Engineer: The target is the dinitrogenase iron-molybdenum cofactor biosynthesis protein from Thermodesulfobacteriota: MATGPDAADPGIAHFPTPRRYTMRIAIASTDGKSVNEHFGRTLQFWIYDLGPDGVRFVAARPVTPLSTGDPHHPFDEGRFAGIAEAIEDCRRVYCARIGDRPAAELAARGIEVVVQPGPLPAAP

The starting nanobody, numbered sequentially along its chain, is: QVQLQESGGGLVQPGGSLRLSCIASGRGVSTYFMGWFRQVPGKERTFVSGISSDGSSTYYVNSVKGRFTISRDRAKNTVYLQMNSLKPEDTAVYYCAAVRFSRGIHYWGQGTQVTVSS

The two are predicted to dock like this:
């Protein structure tokens, strides 16, 4: 008879995400309820799984903002790398605005940029 | 507004080369980020390569790094994509694009077919 602690379920025996969610997305947002932030100024990215019926919340991931507010400050490769790491699992990033250099860097990493301020996306 | 015309597509064998050209015209065309995208039937158009307006920065997706080279001739308002060591997976319609990501504005050419087949 085993008297020690039982082999506890690690708590991650979850069935796969339903097929109705087709891609992971990141949202530049103040509150996760709409696309309302500049990519380079957002304090966090809100991560969702997006499918035909809309979004399912995954996480909020804090970042150091890319922009310092100084228009003459050169592109900060270290800050961008931190942001890219925080959203590396995302197929798309939604934001209200973005500069060309960060957008091209994301595109080269296979992350599609969508500039679409307003409600959260409803379908892929 | 910007108008774009691609050329240089064709049929080549694996390992072959092609050079795509994109002639751009319109107000302020020299100030645009220029890029190449490609599309396989039934799939979304995806980024391949891009070049900054002054030509100082170039961008490539990993699958084409070392094989494709983007360049631009600002005097001719022309962007080139030299494609070497072509693979069947590179088969697609290639589109030239003029982009201002900050405004969400893209101008597209009509596309040029690249087919890599033995």
């Amino acid at each position: 008879m085993a008297t020690g602690p039982d082999a506890a379920d690690p708590g991650i025996a979850h069935f796969p995400t339903p097929r109705r969610y087709t891609m992971r997305i990141a949202i530049a947002s103040t509150d996760g309820k709409s696309v309302n932030e500049h990519f380079g100024r957002t304090l966090q990215f809100w991560i969702y799984d997006l499918g035909p019926d809309g979004v399912r919340f995954v996480a909020a991931r804090p970042v150091t903002p890319l922009s310092t507010g100084d228009p003459h400050h050169p592109f900060d490769e270290g800050r961008f790398a931190g942001i890219a790491e925080a959203i590396e699992d995302c197929r798309r990033v939604y934001c209200a605005r973005i500069g060309d250099r960060p957008a091209a860097e994301l595109a080269a990493r296979g992350i599609e940029v969508v500039v679409q301020p307003g409600p959260l996306p409803a379908a892929p | 507004q910007v108008q774009l015309q691609e050329s240089g597509g064709g049929l080549v064998q694996p390992g072959g080369s092609l050079r795509l050209s994109c002639i751009a015209s319109g107000r302020g065309v020299s100030t645009y980020f220029m890029g190449w995208f490609r599309q396989v039937p039934g799939k979304e158009r995806t980024f391949v390569s891009g070049i900054s307006s002054d030509g100082s920065s170039t961008y490539y997706v990993n699958s084409v790094k070392g094989r494709f080279t983007i360049s631009r001739d600002r005097a001719k308002n022309t962007v080139y994509l030299q494609m070497n060591s072509l693979k069947p997976e590179d088969t697609a319609v290639y589109y030239c694009a003029a982009v201002r990501f900050s405004r969400g504005i893209h101008y597209w050419g009509q596309g040029t077919q690249v087919t890599v087949s033995s």

Analyst: All structures and binding outcomes here are computed predictions, not measurements.

Engineer: What does R103E do in the binder's CDR3?

Analyst: Computed binding goes up, making this candidate the reference. Neither the arginine nor the glutamate holds a steady contact with the target, so contacts don't explain the gain. The charge reversal may suit a site with several target arginines, but that is an inference.

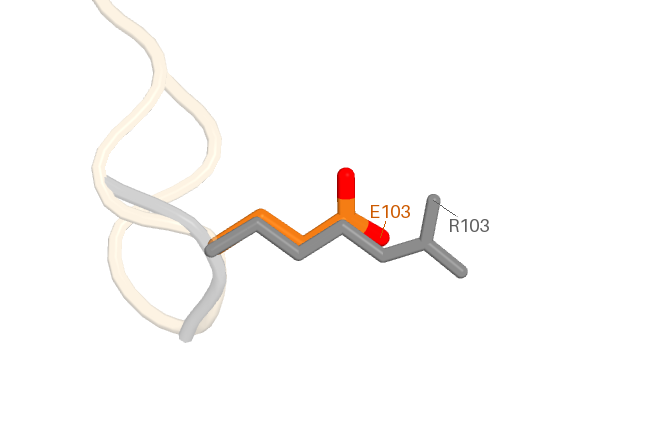
Close-up of R103E, with no target residue near enough to draw; in close-ups, old side chains are gray, new ones orange and target residues blue. Dashes in these pictures mark polar contacts in a single prediction; the text follows the consensus of the predictions, so the two can differ.

Engineer: What about G28T+S102Y, in CDR1 and CDR3?

Analyst: It ranks lower, and the reference stays. Binder position 28 has no steady contact either way. Binder S102 makes a backbone hydrogen bond to target D100, whereas the tyrosine lies against target R97 and I98, hydrogen-bonds to R97 and pairs backbone to backbone with I98. Those added contacts don't explain the decline, and neither mutation can be singled out.

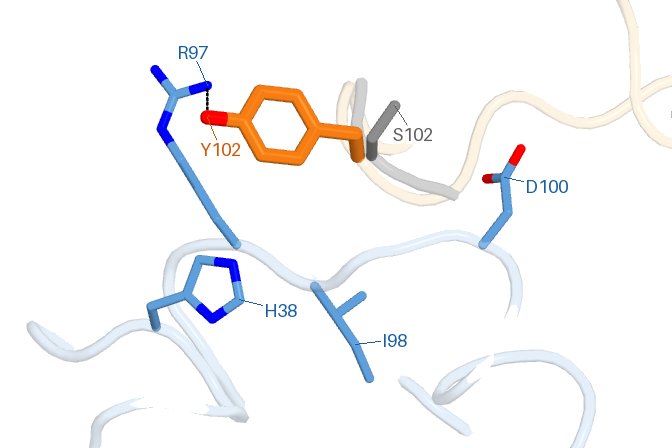
S102Y with target H38, R97, I98 and D100.

Engineer: And Y59V+F101R, in CDR2 and CDR3?

Analyst: Predicted affinity decreases sharply, with no reliable placement for the binder. In the reference, binder Y59 rests on target A104 and E105, while binder F101 covers target D100 and A103 and makes a backbone hydrogen bond to D100. Losing both rings probably strips much of the packing from this target helix.

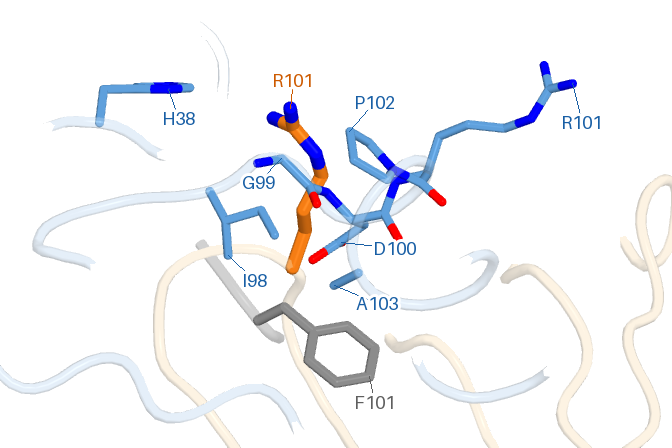
F101R laid onto the reference pose, with nearby target residues including D100, R101 and A103.

Engineer: How does S102Y+H106Y fare, both in CDR3?

Analyst: The modelled interface improves, and both mutations join the reference. Binder position 102 trades its hydrogen bond to target D100 for packing against target R97 and a backbone pairing with I98. Aromatic rings often sit well along arginine side chains. Binder Y106 grazes target V113, where histidine had no steady contact. Since S102Y also appears in a lower-ranking candidate, its companion mutation evidently matters.

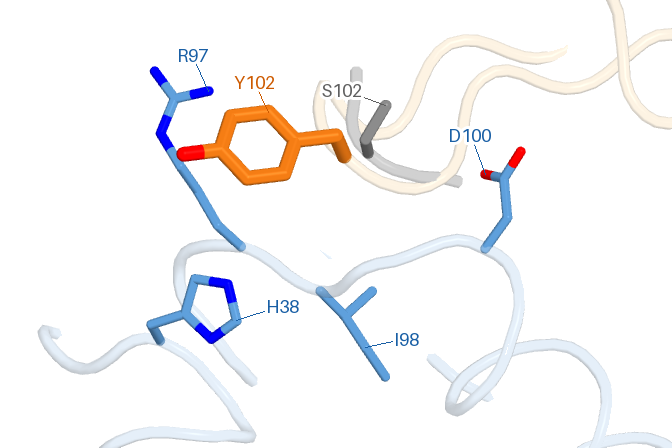
S102Y beside target H38, R97, I98 and D100.

Engineer: What happens with Y59S+G104A, in CDR2 and CDR3?

Analyst: Computed binding goes down steeply, and no dependable pose emerges. In the reference, binder Y59 spans target R101, A104 and E105, a surface serine is too small to cover. Binder G104 brushes target V115, and a methyl group there might crowd the contact or restrict the loop. Either mutation could be responsible.

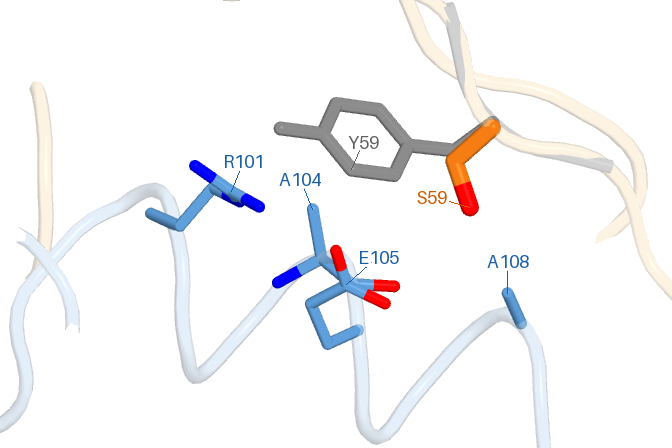
Y59S laid onto the reference pose, with target R101, A104, E105 and A108.

Engineer: What about S53W+V99I, in CDR2 and CDR3?

Analyst: This candidate ranks higher and becomes the reference. Neither binder position touches the target steadily, before or after. The larger side chains might support the binding loops, but contacts offer no explanation, and the gain belongs to the pair.

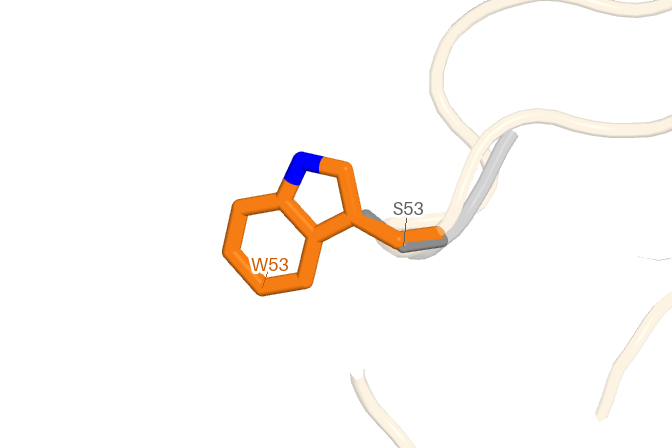
S53W, with no target residue close enough to be drawn.

Engineer: What does F101Y do in CDR3?

Analyst: The modelled interaction gets much weaker. Binder F101 sits against target D100 and A103, but with tyrosine the pose shifts and that position has no steady contact. The only chemical difference is a hydroxyl group, which suggests a snug spot with no room or hydrogen-bonding partner for a polar tip.

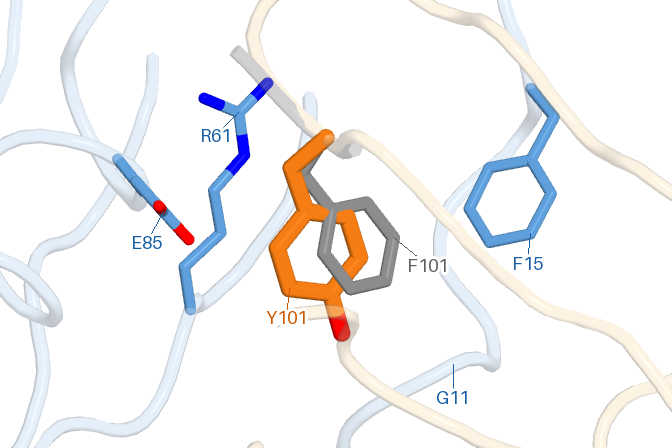
F101Y with the old binder laid onto the new pose, showing target G11, F15, R61 and E85.

Engineer: And Y102D+Y106N, both in CDR3?

Analyst: It ranks far lower. Binder D102 still lies against target R97 and hydrogen-bonds to the backbone of target I98, though the backbone-to-backbone pairing is gone. Binder N106 loses the tyrosine's light touch on target V113. Aspartate might seem a natural partner for arginine, yet no salt bridge appears, and these small polar residues probably bury less surface than the rings.

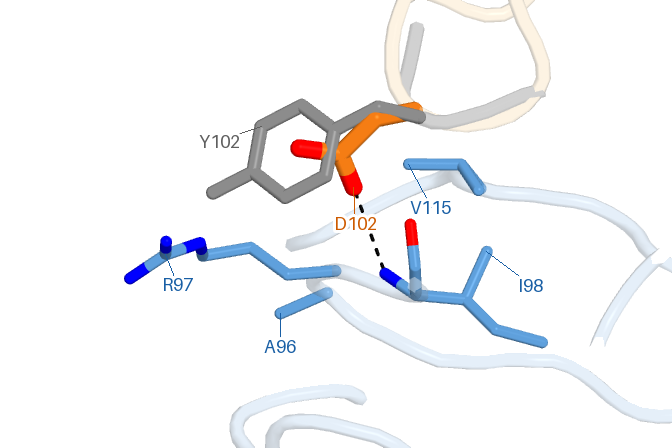
Y102D with the old binder laid onto the new pose, showing target A96, R97, I98 and V115.

Engineer: How about F33W+G104V, in CDR1 and CDR3?

Analyst: The modelled interface deteriorates badly, leaving the binder's position uncertain. In the reference, binder F33 meets target A104 and binder G104 skims target V115. Both mutations add bulk, so crowding is plausible at either place.

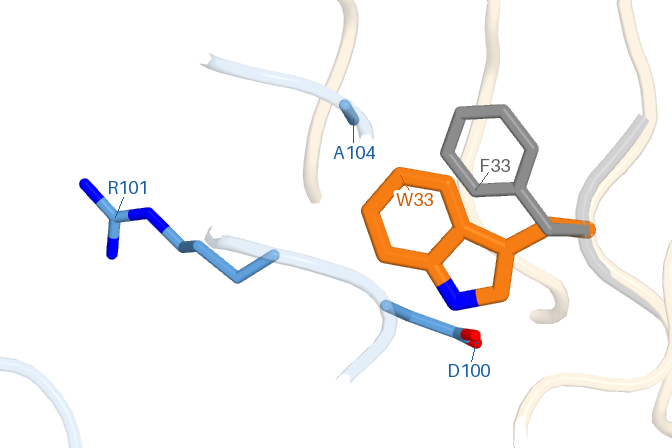
F33W laid onto the reference pose, with target D100, R101 and A104.

Engineer: What comes of F33W+Y59S, in CDR1 and CDR2?

Analyst: Predicted affinity decreases greatly, without a trustworthy pose. Binder F33 and Y59 share target A104, and Y59 also reaches target E105. Enlarging one ring evidently doesn't compensate for removing the other, although their separate effects are unknown.

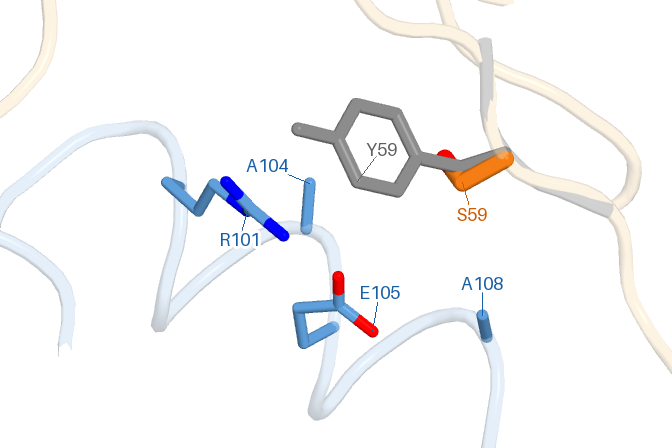
Y59S laid onto the reference pose, beside target R101, A104, E105 and A108.

Engineer: What about Y102W+E103M, neighbours in CDR3?

Analyst: Computed binding goes down a long way, and the complex is no longer reliably placed. In the reference, binder Y102 lies along target R97 and pairs with the I98 backbone, while binder E103 just reaches target V115. Tryptophan may be too large, or the lost negative charge may matter.

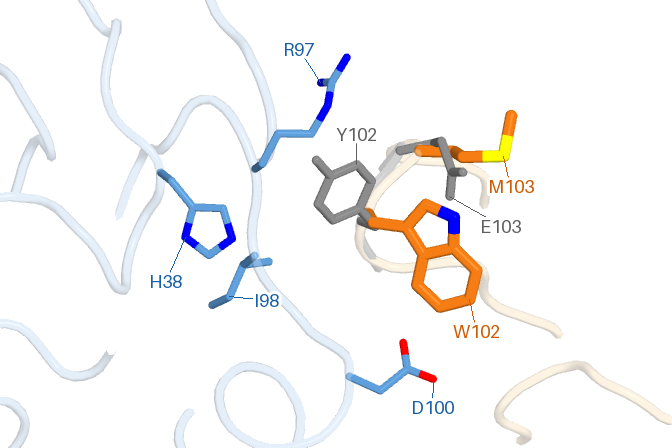
Y102W+E103M laid onto the reference pose, with target H38, R97, I98 and D100.

Engineer: And Y102F+E103V, at the same positions?

Analyst: This also ranks far lower, with no credible pose. Phenylalanine keeps a ring that could meet target R97, while valine replaces the glutamate near target V115 with a branched, nonpolar group. Both candidates at these positions remove binder E103, hinting that it matters, but both also alter Y102.

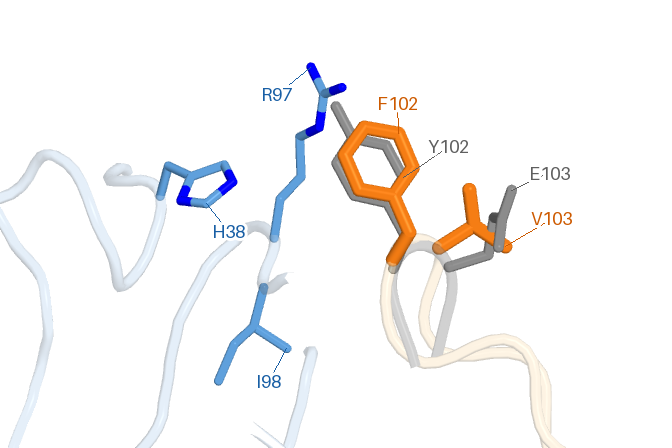
Y102F+E103V with target H38, R97 and I98.

Engineer: How does Y59I+G104N fare, in CDR2 and CDR3?

Analyst: The modelled interaction gets far weaker, and the binder finds no clear placement. Isoleucine is hydrophobic but lacks the flat face binder Y59 presents to target A104 and E105. Asparagine adds a side chain near target V115, where binder G104 may provide needed room or flexibility.

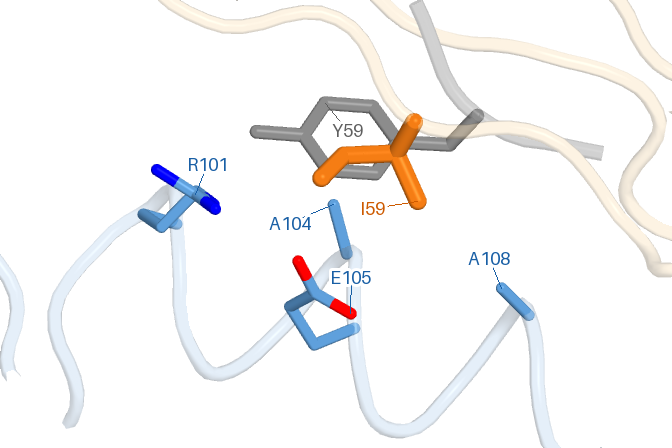
Y59I with target R101, A104, E105 and A108.

Engineer: What happens with Y59V+F101I, in CDR2 and CDR3?

Analyst: Predicted affinity decreases heavily, and the pose is unresolved. Branched side chains replace the binder rings covering target D100, A103, A104 and E105. Hydrophobicity alone seems insufficient on this helix, so shape and reach probably count.

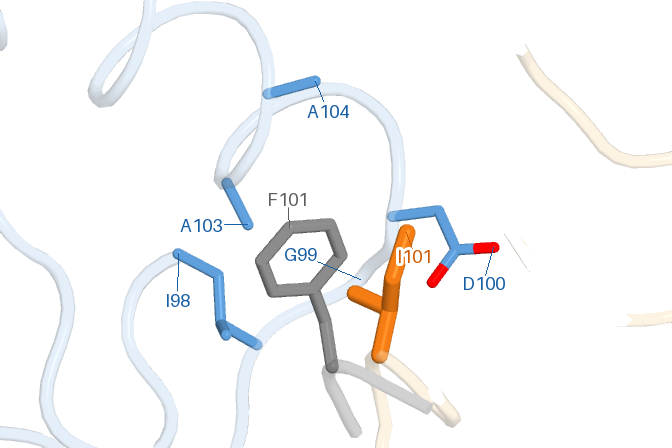
F101I laid onto the reference pose, with target I98, G99, D100, A103 and A104.

Engineer: And Y59M+Y102Q, in CDR2 and CDR3?

Analyst: The modelled interface deteriorates severely, with no convincing pose. One binder tyrosine is removed from target A104 and E105, the other from target R97. Methionine and glutamine are long but flexible, and may not reproduce that rigid packing. The reference stays.

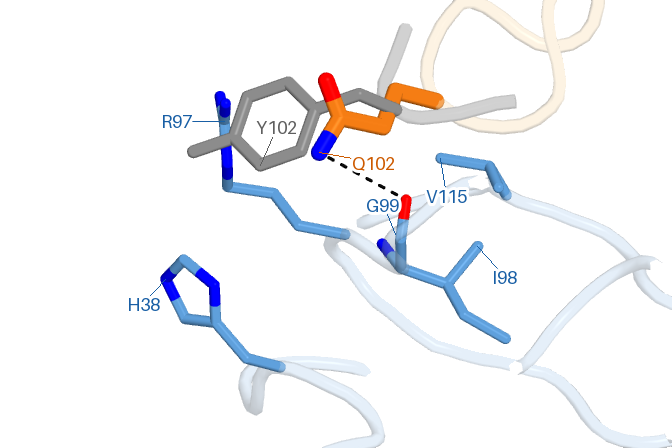
Y102Q with target H38, R97, I98, G99 and V115.

Engineer: Which design is best overall?

Analyst: The reference carrying S53W+V99I+S102Y+R103E+H106Y ranks far higher than the start and has a confidently predicted interface. Its sequence is: QVQLQESGGGLVQPGGSLRLSCIASGRGVSTYFMGWFRQVPGKERTFVSGISWDGSSTYYVNSVKGRFTISRDRAKNTVYLQMNSLKPEDTAVYYCAAIRFYEGIYYWGQGTQVTVSS

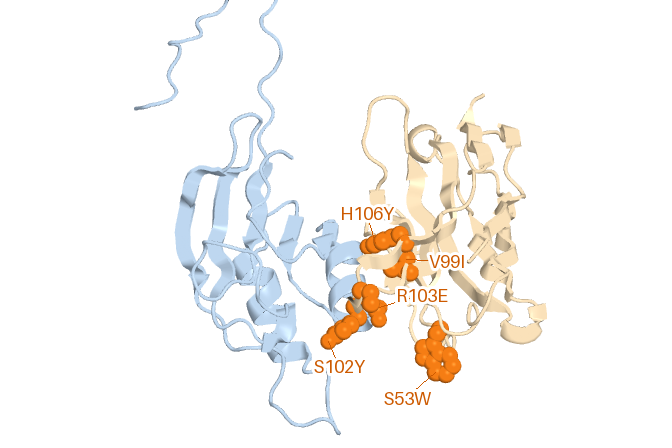
The whole final complex, with the target pale blue, the binder pale orange and side chains that differ from the start as orange spheres.

Engineer: What does this target want from a binder?

Analyst: The predictions favor aromatic rings against its alanine-rich helix: binder F33 on target A104, binder Y59 on target A104 and E105, and binder F101 on target D100 and A103. The binder's framework extends that patch, with F47 on target A107 and A108 and V61 on A108. Binder E44 forms a salt bridge with target R91, though it also sits near the like-charged target E112. Along the adjoining target loop, binder Y102 lies against R97 and pairs with the I98 backbone.

The clearest preferences, each from a single mutation, are phenylalanine over tyrosine at binder position 101 and glutamate over arginine at 103. Binder W53, I99 and Y106 accompany predicted gains with little or no direct contact.

The predictions argue against replacing binder Y59 with smaller or nonaromatic residues, enlarging F33, giving G104 a side chain, or exchanging Y102. Those warnings come from paired mutations, so each is less certain for its individual position.